Substitutions at the interface between a nanobody and a biotin carboxyl carrier protein

A glutamate projecting from a strand, just ahead of a run of isoleucine and leucine side chains, marked the site studied here. The target was the biotin carboxyl carrier protein subunit of acetyl-CoA carboxylase from Bacteroidota, and the binder was a 113-residue nanobody. All structures and effects on binding described here were computed, and none was measured.

Target sequence: MKKKENKLEKLNINYSEYTTRLSSKFKERVSYKPVDKTRLMSFIPGTIIEILIAEGDKVCKGDEILVLEAMKMKNRIKSPVEGLVKSINVELNEKVPKGKVLIEIDLEA

Starting nanobody: DVQLQASGGGSVQAGGSLRLSCVASQNISSLYAMGWYRQVPGSQRERVALISNTYISYAGSVEGRFTISRDNAKNSIYLQMNNLKPEDSAVYYCRAIKGSSYWGQGTQVTVSS

Residues are numbered sequentially along each chain, not by an antibody scheme, and all substitutions were in the binder. In the starting model, S52 and T54 of CDR2 hydrogen-bonded to the glutamate, target E50. Binder L50 lay against target L52, and binder Y55 against target L52, E64 and R76. In CDR1, Y32 touched target I51 and L92. In CDR3, R95 formed a salt bridge with target D57, and I97 met target I53 and A54.

The first variant, Y55L, was predicted to bind far better and became the current lead. Leucine kept the contacts with target E64 and R76 but gave up the tyrosine's hydrogen bond to target E64 and its contact with target L52. The nanobody shifted, bringing framework Q44 and E46 against target K58, with E46 forming a salt bridge, while binder Y32 left its partners. A compact aliphatic side chain may have allowed a better seating against the hydrocarbon stems of the charged target residues.

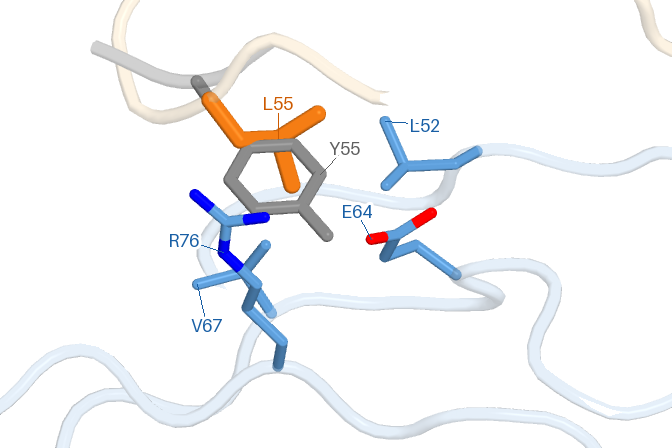
Y55L near target L52, E64, V67 and R76, with the old binder laid onto the new pose (old side chain gray, new orange, target residues blue). Each close-up shows one of several predicted models, with close polar atoms joined by dashes; the text follows the consensus of the predictions, so the two can differ.

A33F, in CDR1, ranked far worse than the current lead. Alanine had only grazed target L52, whereas phenylalanine pressed against target I51 and L52. Binder I97 lost its own contact with that leucine, and binder E46 parted from target K58, suggesting that the ring made room for itself at the expense of other residues.

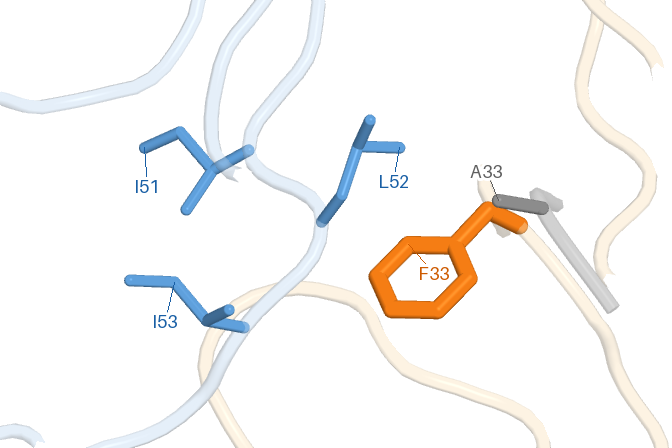
A33F beside target I51, L52 and I53.

The CDR2 substitution S52T was predicted to be strongly deleterious. Serine had hydrogen-bonded to target E50, and although threonine also carries a hydroxyl, the variant could not be placed reliably on the target. The added methyl group may have crowded the position, but there were no dependable contacts to confirm this.

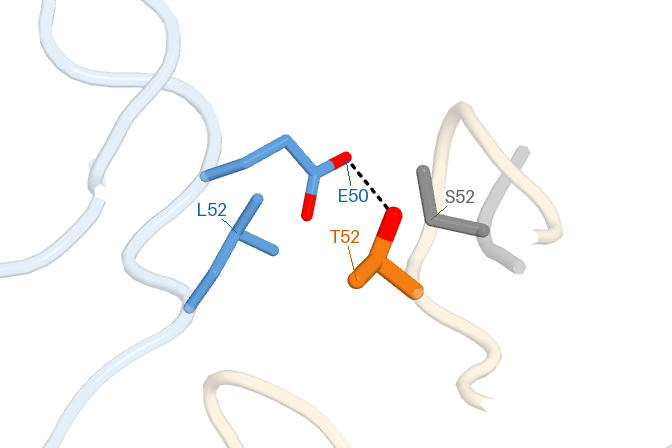
S52T with target E50 and L52.

At the neighboring position, N53R was predicted to bind much worse. Asparagine had made only marginal contact with target E50. Arginine hydrogen-bonded to the backbone of target I49 and, through its own backbone, to target E50. However, binder E46 lost target K58 and binder K98 lost target L92, so the local gains may have come with a poorer overall fit.

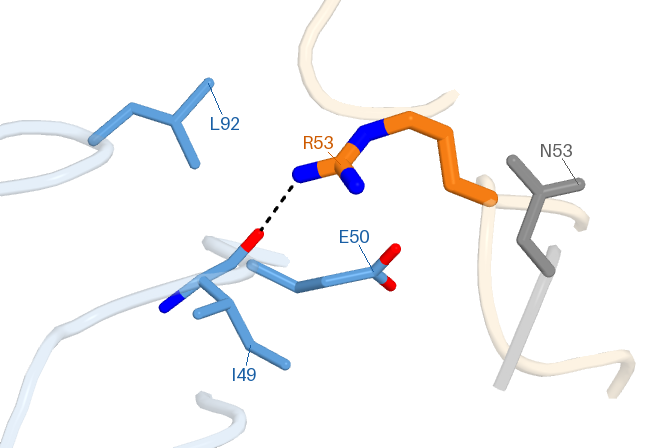
N53R near target I49, E50 and L92.

R95K, in CDR3, was predicted to be neutral and was not retained. Lysine reproduced the arginine's salt bridge with target D57, as might be expected of another long, positively charged side chain. The salt bridge from binder E46 to target K58 disappeared here too, so its loss alone was unlikely to explain the poor ranking of other variants.

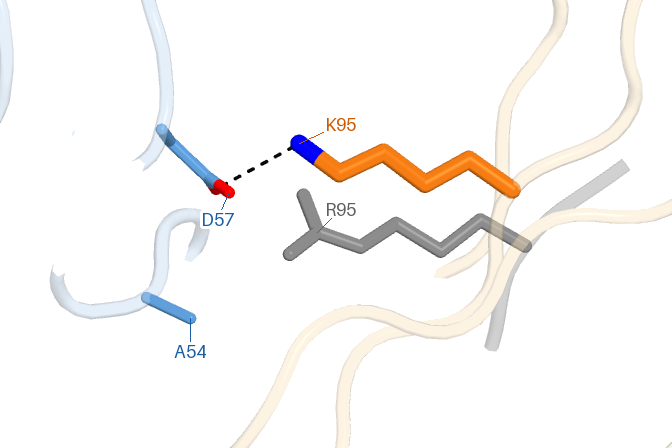
R95K opposite target A54 and D57.

With S52R, predicted binding was far worse. The serine that had bonded to target E50 was gone, and no trustworthy pose emerged. Arginine can pair with glutamate in principle, but the result suggested that space at this position mattered more than complementary charge.

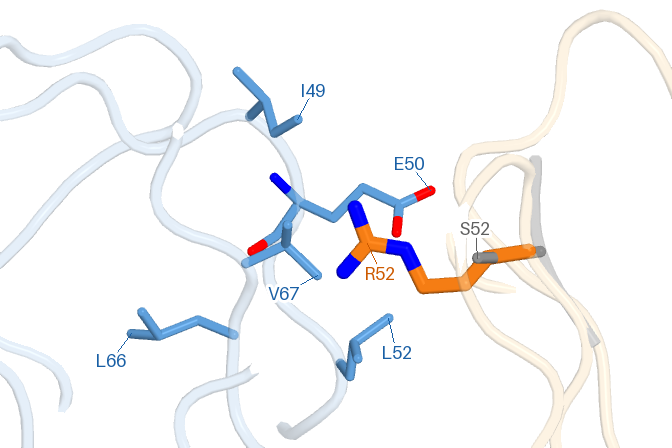
S52R laid onto the earlier design's pose, with target I49, E50, L52, L66 and V67.

R95N ranked about level with the current lead, which stayed in place. The short, uncharged asparagine lost the salt bridge to target D57 and found no stable partner. Elsewhere, framework Q44 gained a hydrogen bond to target E82, and framework R47 touched target D63. Either the salt bridge contributed little or these new contacts compensated for it.

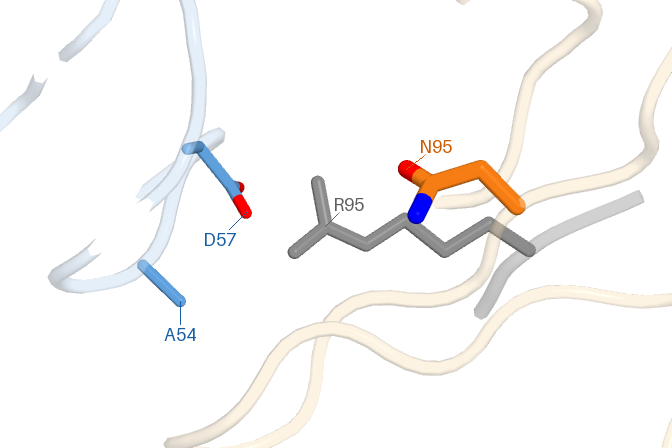
R95N with target A54 and D57.

A large deleterious effect was predicted for T54Q in CDR2. Threonine had hydrogen-bonded to target E50 while resting against target E50 and K74. Glutamine still touched both and reached target I49, but it bonded to the glutamate only through its backbone. The longer amide apparently could not stand in for a hydroxyl held close to the main chain.

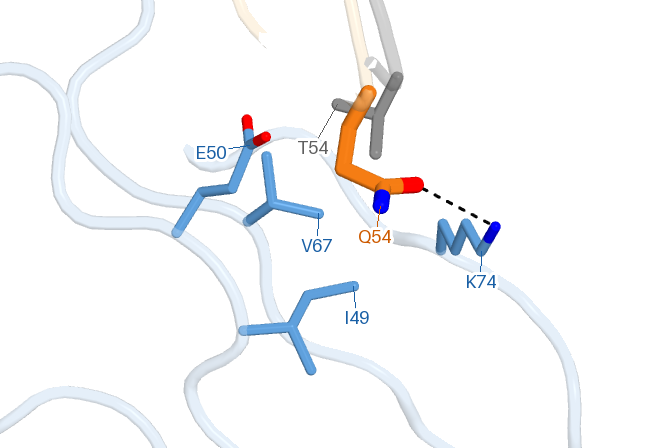
T54Q among target I49, E50, V67 and K74.

L55S ranked far worse. Serine abandoned the leucine's packing against target E64 and R76 and hydrogen-bonded to target E50 instead. The nanobody moved, gaining a backbone hydrogen bond between its G99 and target E55 but losing the framework contacts with target K58. The new polar bonds seemed a poor exchange for the leucine's nonpolar surface.

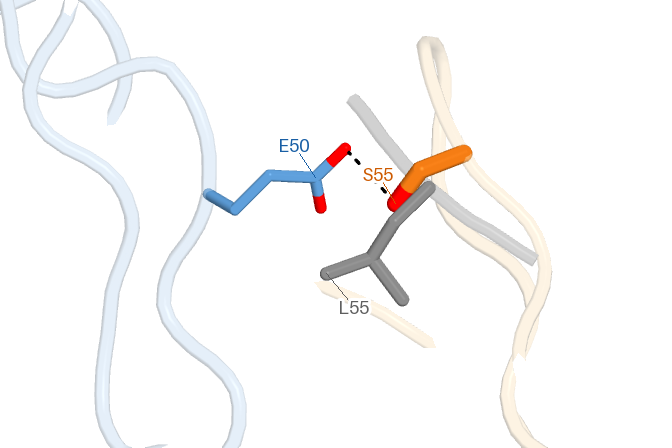
L55S and target E50, with the old binder laid onto the new pose.

The T54N variant was predicted to bind much worse. Asparagine hydrogen-bonded to target E50, as threonine had, and also to target K74, which threonine had merely lain against. Binder E46 and K98 lost their contacts with target K58 and L92, respectively. The local contacts did not explain the decline, although both amide variants were consistent with a preference for threonine's compact, branched shape.

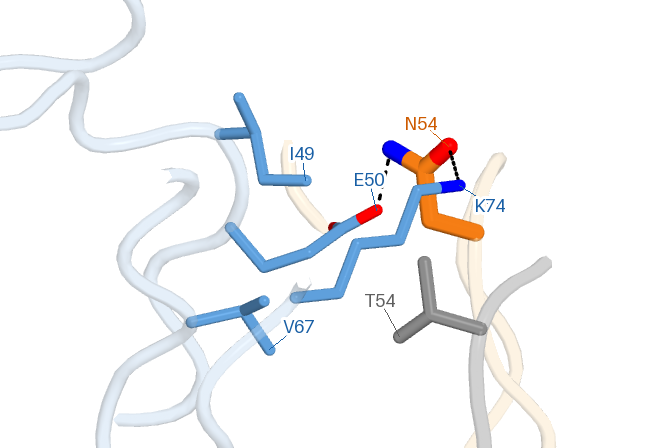
T54N among target I49, E50, V67 and K74.

S52F was predicted to be highly deleterious. Phenylalanine lay against target E50 but could not supply the serine's hydrogen bond, and binder T54 also lost its hydrogen bond and packing there. The ring probably deprived the carboxylate of polar partners while disturbing the surrounding loop.

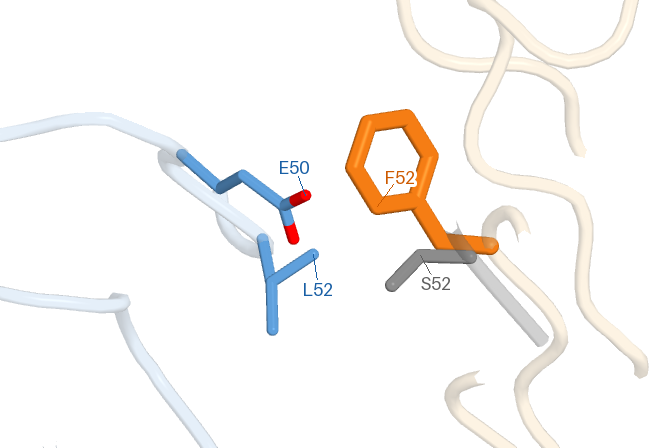
S52F beside target E50 and L52.

In CDR1, A33Y ranked far worse than the current lead. Tyrosine made fuller contact with target L52 than alanine had, but binder I97 again lost that leucine and binder E46 lost target K58. The similar behavior of phenylalanine and tyrosine pointed to aromatic bulk as the likely difficulty.

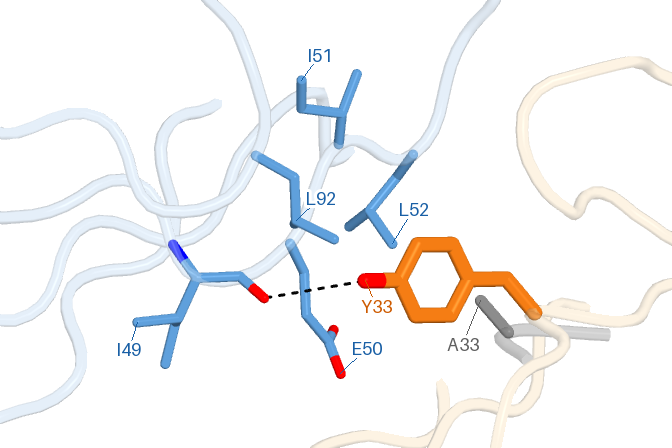
A33Y with target I49, E50, I51, L52 and L92.

For L55T, the prediction was much worse binding. Threonine hydrogen-bonded to target E50 and R76 and touched target L52, in place of the leucine's packing against target E64 and R76. The framework also withdrew from target K58. As with serine, a short polar side chain appeared unable to fill the leucine's role, even when it found hydrogen-bonding partners.

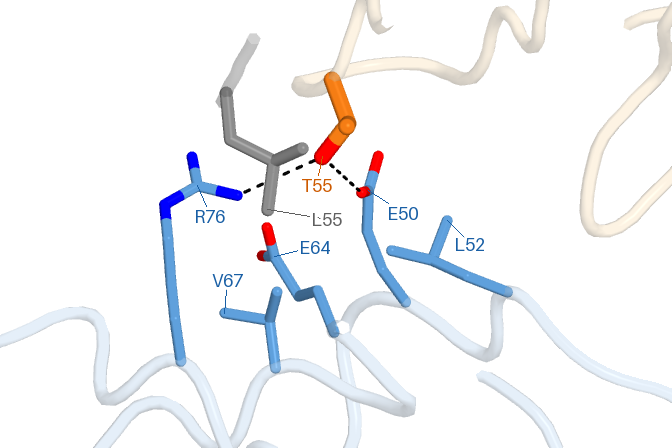
L55T near target E50, L52, E64, V67 and R76.

L55N also ranked far worse. The leucine's contacts with target E64 and R76 gave way to a model too uncertain to interpret. Because asparagine is close to leucine in size and branching, the outcome suggested that the position depended on nonpolar character as well as shape.

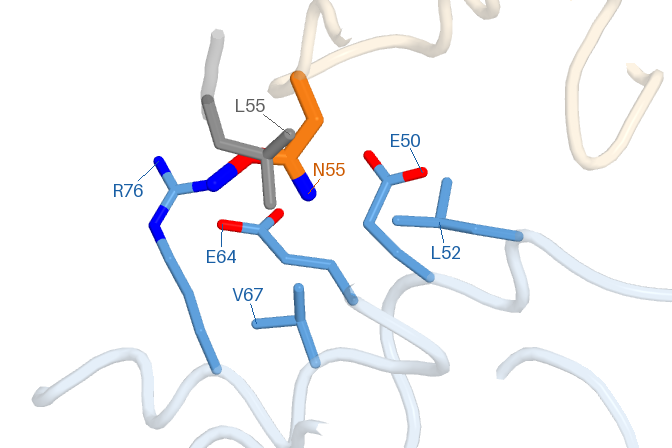
L55N near target E50, L52, E64, V67 and R76.

The CDR3 substitution R95Y was predicted to be strongly deleterious. Tyrosine replaced the salt bridge with hydrogen bonds to target D57 and the backbone of target L52, while framework R47 lost its own bond to that backbone. Neither the missing charge nor the lost R47 bond sufficed as an explanation, since the neutral R95N variant shared both. The rigid ring may simply have fitted poorly.

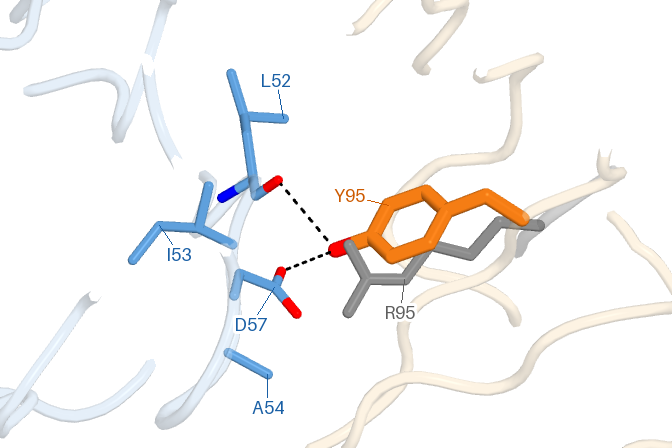
R95Y with target L52, I53, A54 and D57.

I97F, also in CDR3, was predicted to be beneficial, and Y55L+I97F became the current lead. In the preceding lead, isoleucine had touched target L52, whereas phenylalanine covered both target L52 and I53. Binder Y32 also settled against target E50 and L92 and hydrogen-bonded to the backbone of target I51, although binder K98 lost target L92. The broader ring plausibly made better use of this hydrophobic stretch.

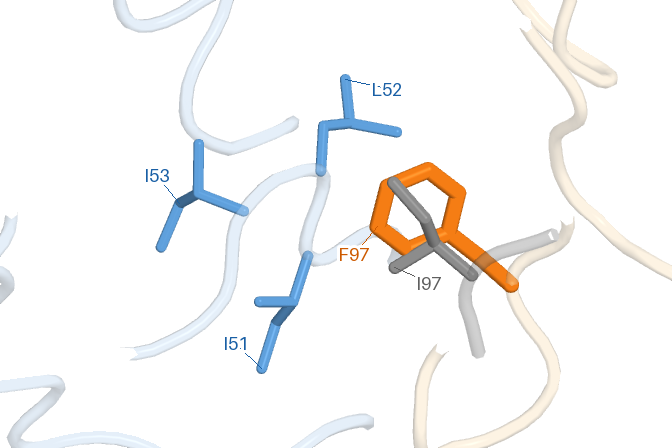
I97F beside target I51, L52 and I53.

L55Y, which restored the original tyrosine in the presence of F97, ranked far worse. Tyrosine contacted target E64 and R76 just as leucine had, but the pose shifted. Binder S52 lost its hydrogen bond to target E50, binder Y32 its bond to target I51, and binder L50 its packing against target L52. The larger side chain appeared to push the rest of the interface out of register.

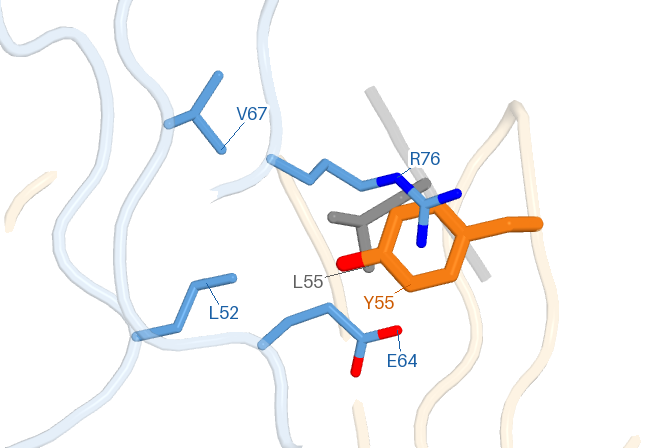
L55Y near target L52, E64, V67 and R76.

Y32T, in CDR1, was predicted to be neutral and was not carried forward. Threonine stayed against target E50 but lacked the tyrosine's contact with target L92 and its hydrogen bond to the backbone of target I51. Binder T54 also lost its backbone bond to target E50. These interactions seemed dispensable, which suggested that the gain from I97F had not depended on them.

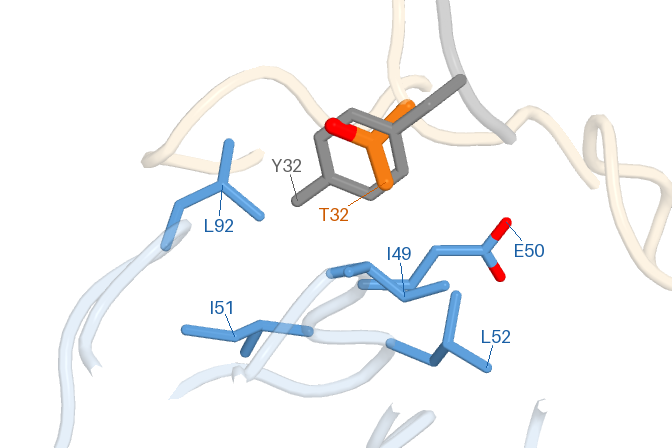
Y32T with target I49, E50, I51, L52 and L92.

The best design overall was Y55L+I97F, which had a confidently modelled interface and was predicted to bind far better than the starting nanobody.

Final sequence: DVQLQASGGGSVQAGGSLRLSCVASQNISSLYAMGWYRQVPGSQRERVALISNTLISYAGSVEGRFTISRDNAKNSIYLQMNNLKPEDSAVYYCRAFKGSSYWGQGTQVTVSS

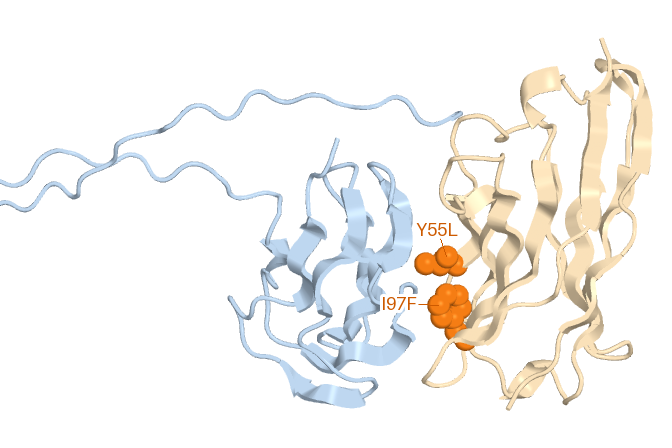
The final complex, with the target in pale blue, the binder in pale orange and the side chains changed by Y55L+I97F as orange spheres.

Taken together, the predictions favored a binder that met target E50 with small hydroxyl side chains, serine at position 52 and threonine at 54. They favored leucine at binder position 55, against target E64 and R76, and phenylalanine at 97, over target L52 and I53. In the final model, these were supported by binder L50 on target L52, binder R47 and S57 bonding to target E64, and binder Q44 on target K58, none of which was varied. Binder position 95 tolerated lysine or asparagine, and position 32 tolerated threonine.

The changes to avoid in the binder, by the same predictions, were aromatic rings at 33 and 95, anything larger than serine at 52, arginine at 53, amides at 54, and either tyrosine or small polar residues at 55. Several of these added hydrogen bonds and still ranked far worse, so the site appeared to favor side chains that fitted without disturbing their neighbors.